Target, tail terminator: MFAYHAQVVRDWLDENMPVRVSTDVPKTRPAQLITIDSAPISSGYSGAKARVLARRRLIIYSWGANELDAYNLIEQTREWLLKLPGKGRGVHAVDIAGEPARRDDIESETRRFVMTVDVVMRSNP

Starting antibody Fv, with heavy (HC) and light (LC) chains each numbered sequentially: VH: EVQLLESGGGLVQPGGSLRLSCAASGFTISDSAMSWVRQAPGKGLEWVSSIYPLKNATYYADSVKGRFTISRDNSKNTLYLQMNSLRAEDTAVYYCARWGIGDGGSGGLFPVWGQGTTVTVSS VL: QAVLTQPASLSASPGASASLTCTLRSGISVGDYRIYWYQQKPGSPPQYLLRYHSDSDKQQGSGVPSRFSGSKDASANAGILLISGLQSEDEADYYCMIKESPTFVFGGGTKLTVL

The predicted pose of the binder on its target:
């Protein structure tokens, strides 16, 4: 059985980041925020490996009042995610599938960065 | 066993300075967010300052901003709070606390707290 | 206006339940916050109990009995710590806390007396 990767990452980041971390955008959005969306993945494990390992994909946004704040948040997020494997949370590895890139939110005109992350989950018998 | 031990408290006159230390054992201080939280006599808890491991980002309560400086020395596994321009309202027990897990395992926030060190600011 | 408001004291009988409230100020909504709870006994540092945001986003502290639980009352804009099956050792001060990025805010605390 694999732990729910989005919750594992949300909890890990919330425990270690100075800002709130959410899987949805809050009703009253703070000036700085990390949000996490699940995304489909195009490849995975097969055979016996698929019983013990699973690759999952997340799209992670940093939201900031200005470009530098949003950038610093996504880089801190990246560093914390690289520390997640081996912490007893069911995460075997973390791969940065898409490095941080600026992706402002056009509707709200909010400064944002986006990063795509693959997490390799290890099953819990 | 994870432990935090504060020291450096004492009696100081208004306008004076003190440096508090928090020695950590059982974990690497650079792996976790660390905070100072104070409690005035007979009062509740008040967050004072935090330092985060990545880029040593630091944050302060408005009441201490510009007067207090949080730092750490990773080679000594020790957290510091430099307190300058002390005021009577800074009188409190000062706790150091770990806010992040850093080491995994339990699946949550485990604030480890020291026993505290007492700062008295009085003429 | 205080960001978090807790009643100064609460009394309950052994074996009963106690419901400790943590009310957020107007202008912010309890639905947007993880509520952290701490216990402090006289002469000791605080001890982490649990956090609650929703039934899918909650965590019990290590070694904390399951009779401690968190919830929210949205109509009161409040987080709630429920202690069921009260025992004499539950007599303590209880604090709520939120992350008000990048700062942390504690409530004023509730002294729970078990009589």
């Amino acid at each position: 059985m694999f732990a729910y990767h989005a919750q594992v990452v949300r909890d890990w980041l919330d425990e270690n980041m100075p800002v709130r971390v959410s899987t949805d955008v809050p009703k009253t959005r703070p000036a700085q925020l990390i949000t996490i969306d699940s995304a489909p993945i195009s490849s995975g494990y097969s055979g016996a490996k698929a019983r013990v390992l699973a690759r999952r994909r997340l799209i992670i946004y940093s939201w900031g009042a200005n470009e530098l704040d949003a950038y610093n948040l996504i880089e801190q997020t990246r560093e914390w995610l690289l520390k997640l494997p081996g912490k007893g949370r069911g995460v075997h590895a973390v791969d940065i599938a898409g490095e941080p890139a600026r992706r402002d939110d056009i509707e709200s005109e909010t400064r944002r960065f986006v990063m795509t992350v693959d997490v390799v989950m290890r099953s819990n018998p | 066993e994870v432990q935090l031990l504060e020291s450096g408290g004492g009696l100081v006159q208004p306008g004076g300075s003190l440096r508090l230390s928090c020695a950590a054992s059982g974990f690497t201080i650079s792996d976790s967010a660390m905070s100072w939280v104070r409690q005035a006599p007979g009062k509740g808890l008040e967050w004072v300052s935090s330092i985060y491991p990545l880029k040593n980002a630091t944050y302060y309560a408005d009441s201490v901003k510009g007067r207090f400086t949080i730092s750490r020395d990773n080679s000594k596994n020790t957290l510091y709070l430099q307190m300058n321009s002390l005021r009577a309202e800074d009188t409190a027990v000062y706790y150091c606390a770990r806010w992040g897990i850093g080491d995994g395992g339990s699946g949550g926030l485990f604030p480890v707290w020291g026993q505290g060190t007492t700062v008295t600011v009085s003429s | 206006q205080a960001v978090l408001t807790q009643p100064a004291s609460l009394s309950a009988s052994p074996g009963a339940s106690a419901s400790l409230t943590c009310t957020l100020r107007s202008g912010i909504s309890v639905g947007d916050y993880r509520i952290y709870w701490y216990q402090q006994k006289p002469g000791s540092p605080p001890q982490y109990l649990l956090r609650y945001h929703s039934d899918s986003d909650k965590q019990q502290g290590s070694g904390v009995p399951s009779r401690f639980s968190g919830s929210k009352d949205a109509s009161a804009n409040a987080g709630i710590l429920l202690i069921s099956g009260l025992q004499s050792e539950d007599e303590a001060d209880y604090y709520c806390m939120i992350k008000e990025s990048p700062t942390f805010v504690f409530g004023g605390g509730t002294k729970l007396t078990v009589l």

All structures and all effects of sequence changes here are inferred from computer predictions, not measured.

The first variant pairs HC L54I with HC G107S. The leucine, in CDR-H2, rests against target Q76, E79 and W80, while the CDR-H3 glycine grazes target E15. Together they make predicted binding no different, so the start remains the baseline. Isoleucine keeps the same partners and serine only brushes target E15 and R89, which probably explains the tie.

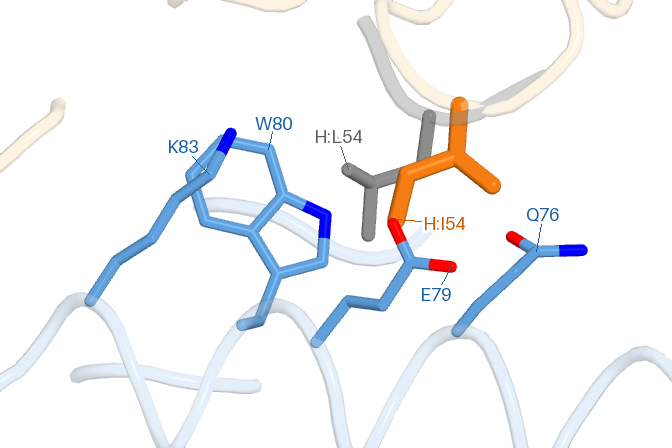
HC L54I, with the old side chain gray, the new one orange, and target Q76, E79, W80 and K83 blue. Throughout, dashed lines are the polar contacts of just the one model drawn; a bond that most other predictions lack is treated as absent in the text.

Next is HC G105S, at a CDR-H3 glycine just within reach of target R89. Modelled binding is flat against the baseline, and the swap is dropped. The serine's backbone hydrogen-bonds to target R89, apparently adding little.

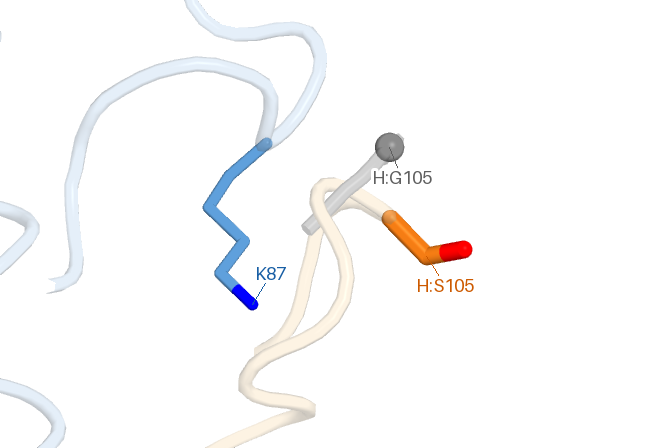
HC G105S near target K87.

HC G102E comes together with LC K99Y. The CDR-H3 glycine skims target W12 and K87. The CDR-L3 lysine salt-bridges target D14, hydrogen-bonds to the backbone of D14, M17 and V19, and lies against V19 and R20. The computed verdict is severely detrimental, and neither swap stays. No reliable pose emerges. Tyrosine cannot reproduce lysine's charged network, making it the likelier culprit, though the pair isn't separated.

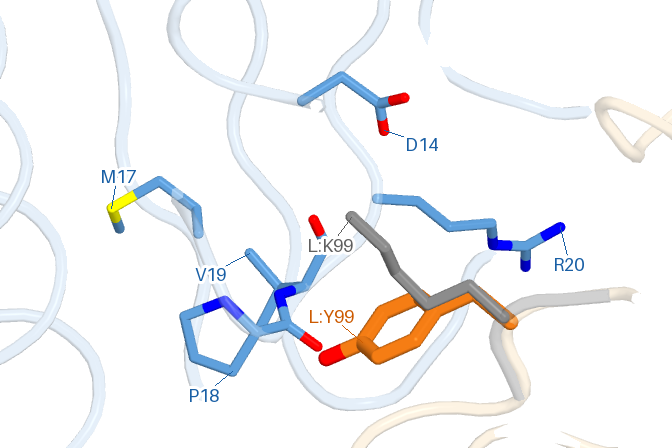
LC K99Y laid onto the earlier pose, with target D14, M17, P18, V19 and R20.

LC D32G removes a CDR-L1 side chain that leans on target P26, at a position whose backbone hydrogen-bonds to target R20. The takeaway: predicted binding deteriorates sharply, so aspartate stays. The binder can't be placed with confidence, perhaps because the loop needs that side chain to seat it.

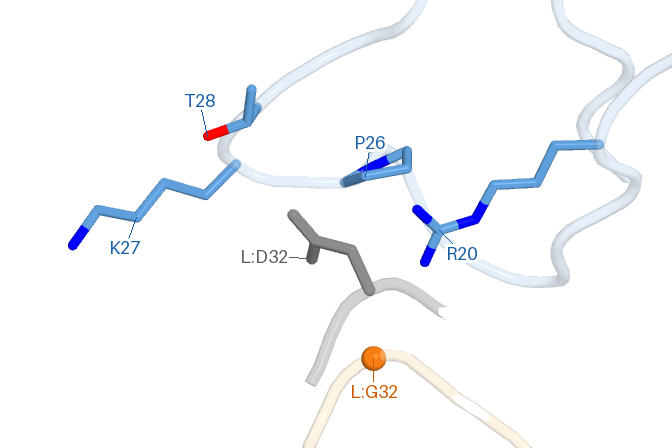
LC D32G beside target R20, P26, K27 and T28.

HC G104A adds a methyl where CDR-H3 lightly touches target K87. It leaves expected binding about the same and isn't kept. Alanine finds no lasting partner. LC R51 also loses its salt bridge to target E15, suggesting that bridge is dispensable.

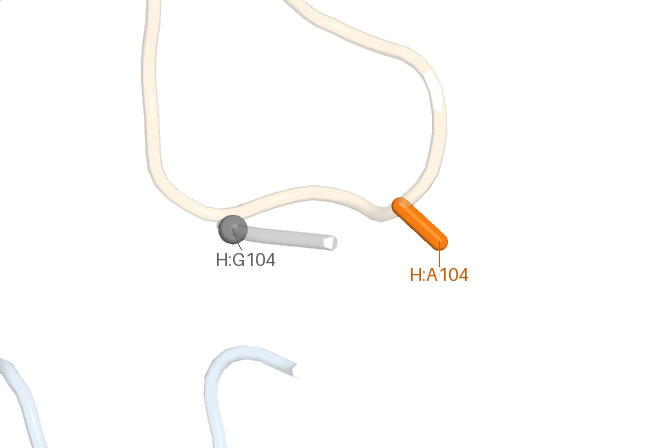
HC G104A, with the old binder laid onto the new pose and no target residue close enough to draw.

HC S106E puts a charge at a CDR-H3 position with no consistent target contact. Predicted binding is up, and this becomes the baseline. The glutamate has no consistent partner either, so direct contacts don't explain the gain. The pose shifts: LC D32 meets target K27, LC S101 hydrogen-bonds to the target V19 backbone, and LC R34 lets go of target D14 and V21.

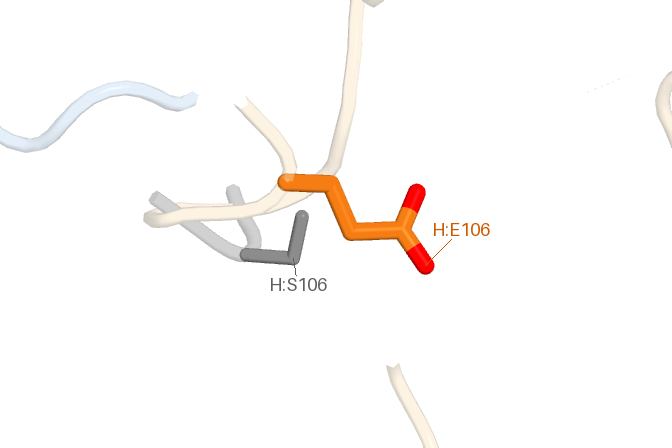
HC S106E, with the old binder laid onto the new pose and no target residue in drawing range.

On that background, HC L54I is combined with HC G105S. The leucine now touches target Q76 and W80, and the glycine holds nothing steadily. The modelled verdict is inconsequential, and the baseline stands. Isoleucine adds target M17 to its neighbours, seemingly to little effect, while serine stays unengaged.

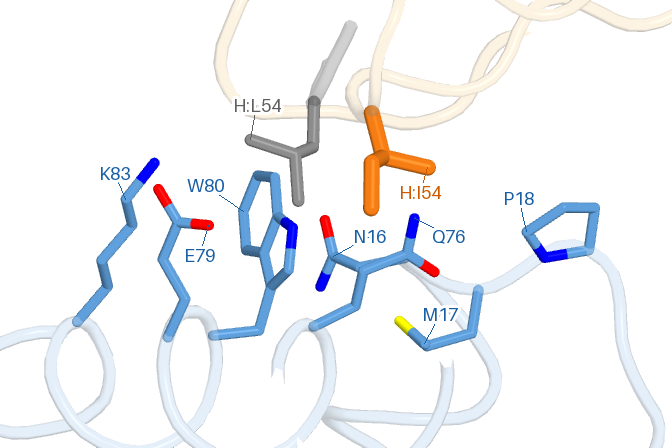
HC L54I among target residues including M17, Q76, E79 and W80.

HC L54I is then tried alone, again replacing the leucine on target Q76 and W80. Predicted binding holds steady, so leucine remains. Isoleucine keeps only target Q76, which suggests this patch isn't fussy about how an aliphatic side chain branches.

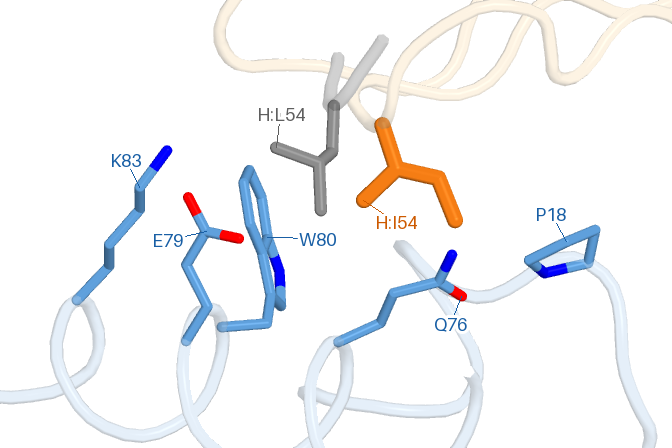
HC L54I with target P18, Q76, E79, W80 and K83.

HC D103P replaces a CDR-H3 aspartate in glancing contact with target G88. It makes computed binding weaker and is discarded. Proline has no stable contact, and the pose moves: LC R34 regains target D14, while LC D32 loses target K27 and LC S101 loses its bond to target V19. That reverses much of the earlier shift, possibly because proline restricts the loop or removes a useful charge.

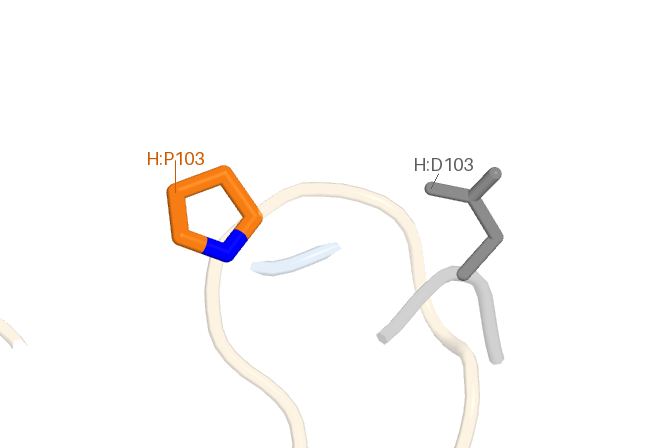
HC D103P, with the old binder laid onto the new pose and no target residue near enough to show.

LC R51K changes a framework arginine that salt-bridges target D11 while sitting near the like-charged target R10. Predicted binding is far down on the baseline, so arginine stays. Lysine pairs with target E15 instead, and the shifted pose loses the contacts of LC D32 with target K27 and LC S101 with the target V19 backbone. Positive charge alone seems insufficient, and holding target D11 may take arginine's reach and broad guanidinium group.

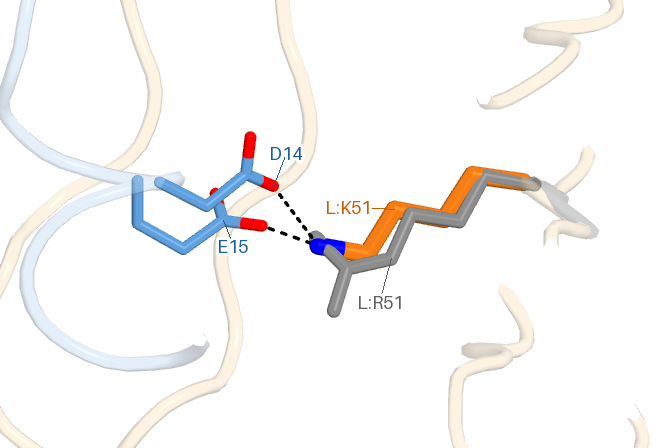
LC R51K near target D14 and E15, with the old binder laid onto the new pose.

LC D32W returns to CDR-L1. In this baseline the aspartate nestles against target P26 and K27 and hydrogen-bonds to the backbone of K27 and T28, while its own backbone holds target R20. The computed verdict is strongly detrimental, and the swap is rejected. There is no trustworthy pose to inspect, but tryptophan is bulky and cannot accept hydrogen bonds as a carboxylate does.

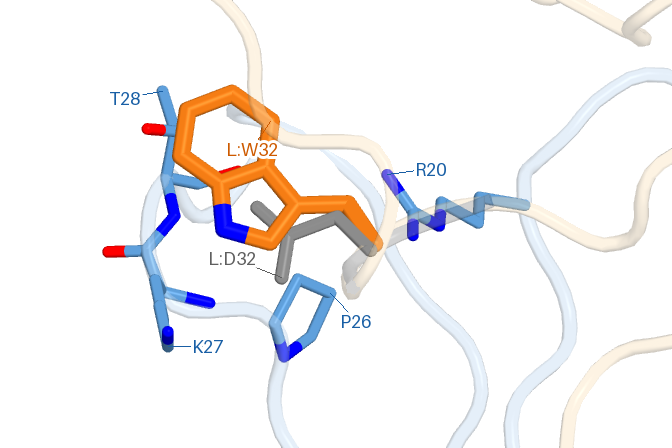
LC D32W laid onto the earlier pose, beside target R20, P26, K27 and T28.

LC D32A trims the same aspartate, facing target P26, K27 and T28, to a methyl. Expected binding deteriorates badly, again without a dependable pose, and the baseline is unchanged. With glycine, alanine and tryptophan all failing, crowding can't be the whole story. The missing carboxylate is the likely common cause.

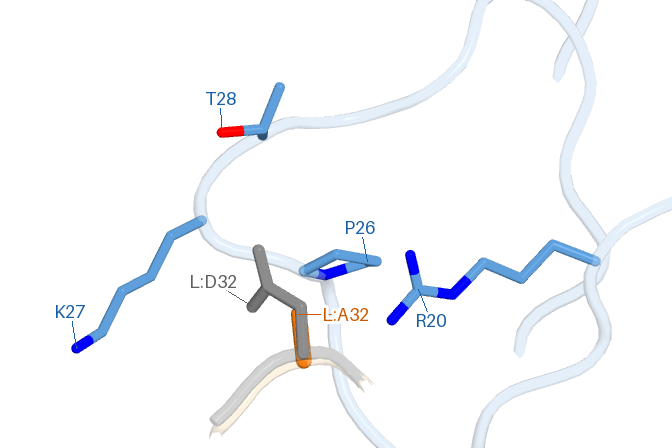
LC D32A laid onto the earlier pose, beside target R20, P26, K27 and T28.

HC P53A and LC P102G replace two prolines, the first in CDR-H2 against target W80 and the second in CDR-L3 against target P18. The pair makes predicted binding weaker, so both prolines stay. Alanine still touches target W80 and glycine makes a backbone hydrogen bond with target P18, but LC S101 loses its hold on target V19. Looser loops could be the cost, though neither swap can be singled out.

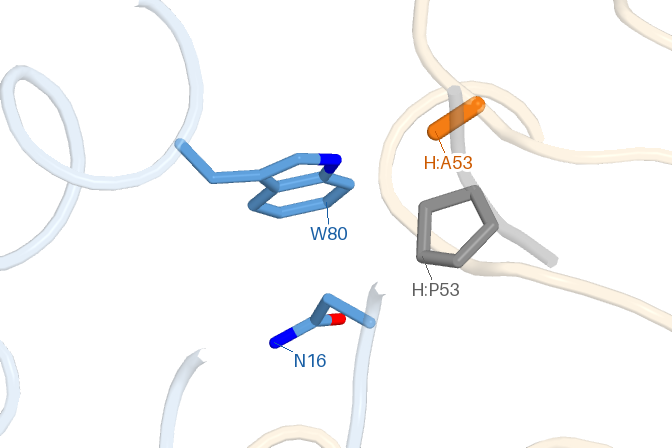
HC P53A with target N16 and W80.

HC W99N swaps a CDR-H3 tryptophan lying against target E15 for a small polar residue. Modelled binding is up, and it joins HC S106E in the baseline. Asparagine hardly reaches target E15, but HC L109 now settles there, HC G104 bonds backbone to backbone with target K87, and LC R34 salt-bridges target D11. Removing the large ring plausibly lets the rest of the loop fit better.

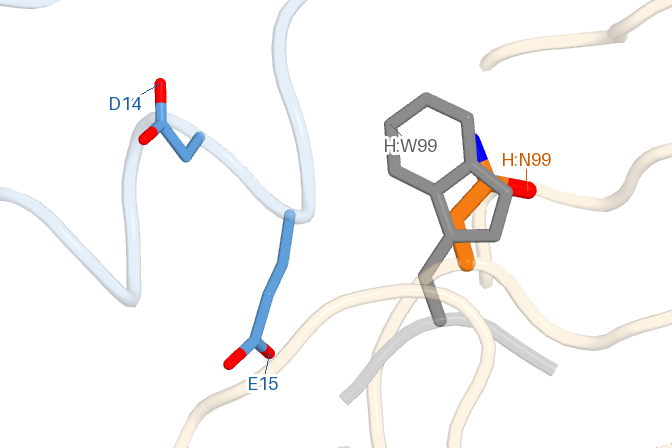
HC W99N near target D14 and E15.

LC D57Y alters a CDR-L2 aspartate that salt-bridges target R10 but also sits near the acidic target D11. The takeaway: predicted binding holds steady, and the swap isn't carried forward. Tyrosine hydrogen-bonds to target Y4 and spreads over Y4, A6, Q7 and T23. That new surface may simply offset the lost salt bridge.

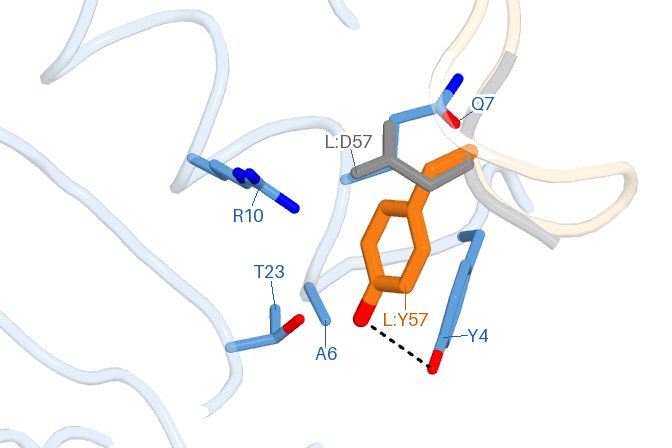
LC D57Y with target Y4, A6, Q7, R10 and T23.

LC R34E is paired with LC P102L. The CDR-L1 arginine currently bridges target D11 and D14 but presses against the positive target R10, and the CDR-L3 proline now only grazes target P18. Computed binding improves, and both swaps are kept. Glutamate salt-bridges target R10, which gains a hydrogen bond from LC Y36 and loses its bridge to LC D57. Leucine covers target P18 and V19. Turning repulsion into attraction and adding hydrophobic contact are both plausible reasons, and this variant can't apportion the credit.

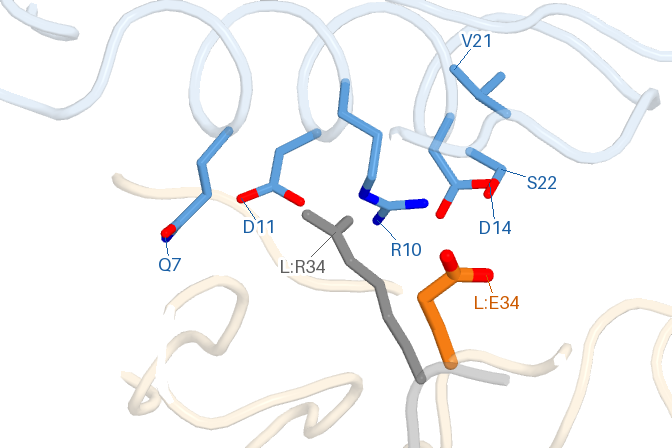
LC R34E among target Q7, R10, D11, D14, V21 and S22.

The best design overall carries HC W99N, HC S106E, LC R34E and LC P102L, and is predicted to bind far better than the start, with a confidently modelled interface: VH: EVQLLESGGGLVQPGGSLRLSCAASGFTISDSAMSWVRQAPGKGLEWVSSIYPLKNATYYADSVKGRFTISRDNSKNTLYLQMNSLRAEDTAVYYCARNGIGDGGEGGLFPVWGQGTTVTVSS VL: QAVLTQPASLSASPGASASLTCTLRSGISVGDYEIYWYQQKPGSPPQYLLRYHSDSDKQQGSGVPSRFSGSKDASANAGILLISGLQSEDEADYYCMIKESLTFVFGGGTKLTVL

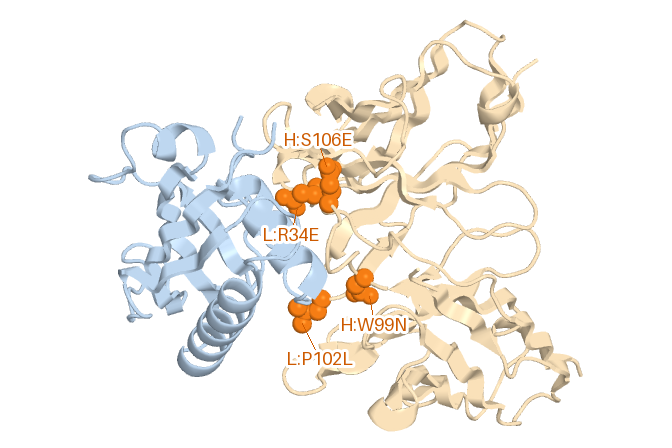
The final complex, with the target pale blue, the binder pale orange and the side chains changed from the start as orange spheres.

For this target, the predictions favor a precise set of polar light-chain contacts. Keep aspartate at LC 32 for the backbone of target K27 and T28, and arginine at LC 51 for target D11. Lysine at LC 99, tying together target D14 and the neighbouring backbone, also looks important, though it was changed only in a pair. Glutamate at LC 34 facing target R10 and leucine at LC 102 over target P18 and V19 are favored as a combination.

On the heavy chain, HC Y52 and HC Y59 supply aromatic contact around target P18, and HC P53 and HC L54 cover target W80, with isoleucine tolerated at HC 54. In CDR-H3, the predictions prefer asparagine to tryptophan at HC 99 and glutamate to serine at HC 106, probably indirectly. That loop ends up meeting target K87 and R89 through its glycine backbones, with HC D103 bridging to target K87 and HC L109 lying on target D14 and E15.

The predictions argue against replacing LC D32, putting even the similar lysine at LC 51, placing proline at HC 103, or combining HC G102E with LC K99Y or HC P53A with LC P102G. Adding alanine or serine at the CDR-H3 glycines tested brings no expected gain.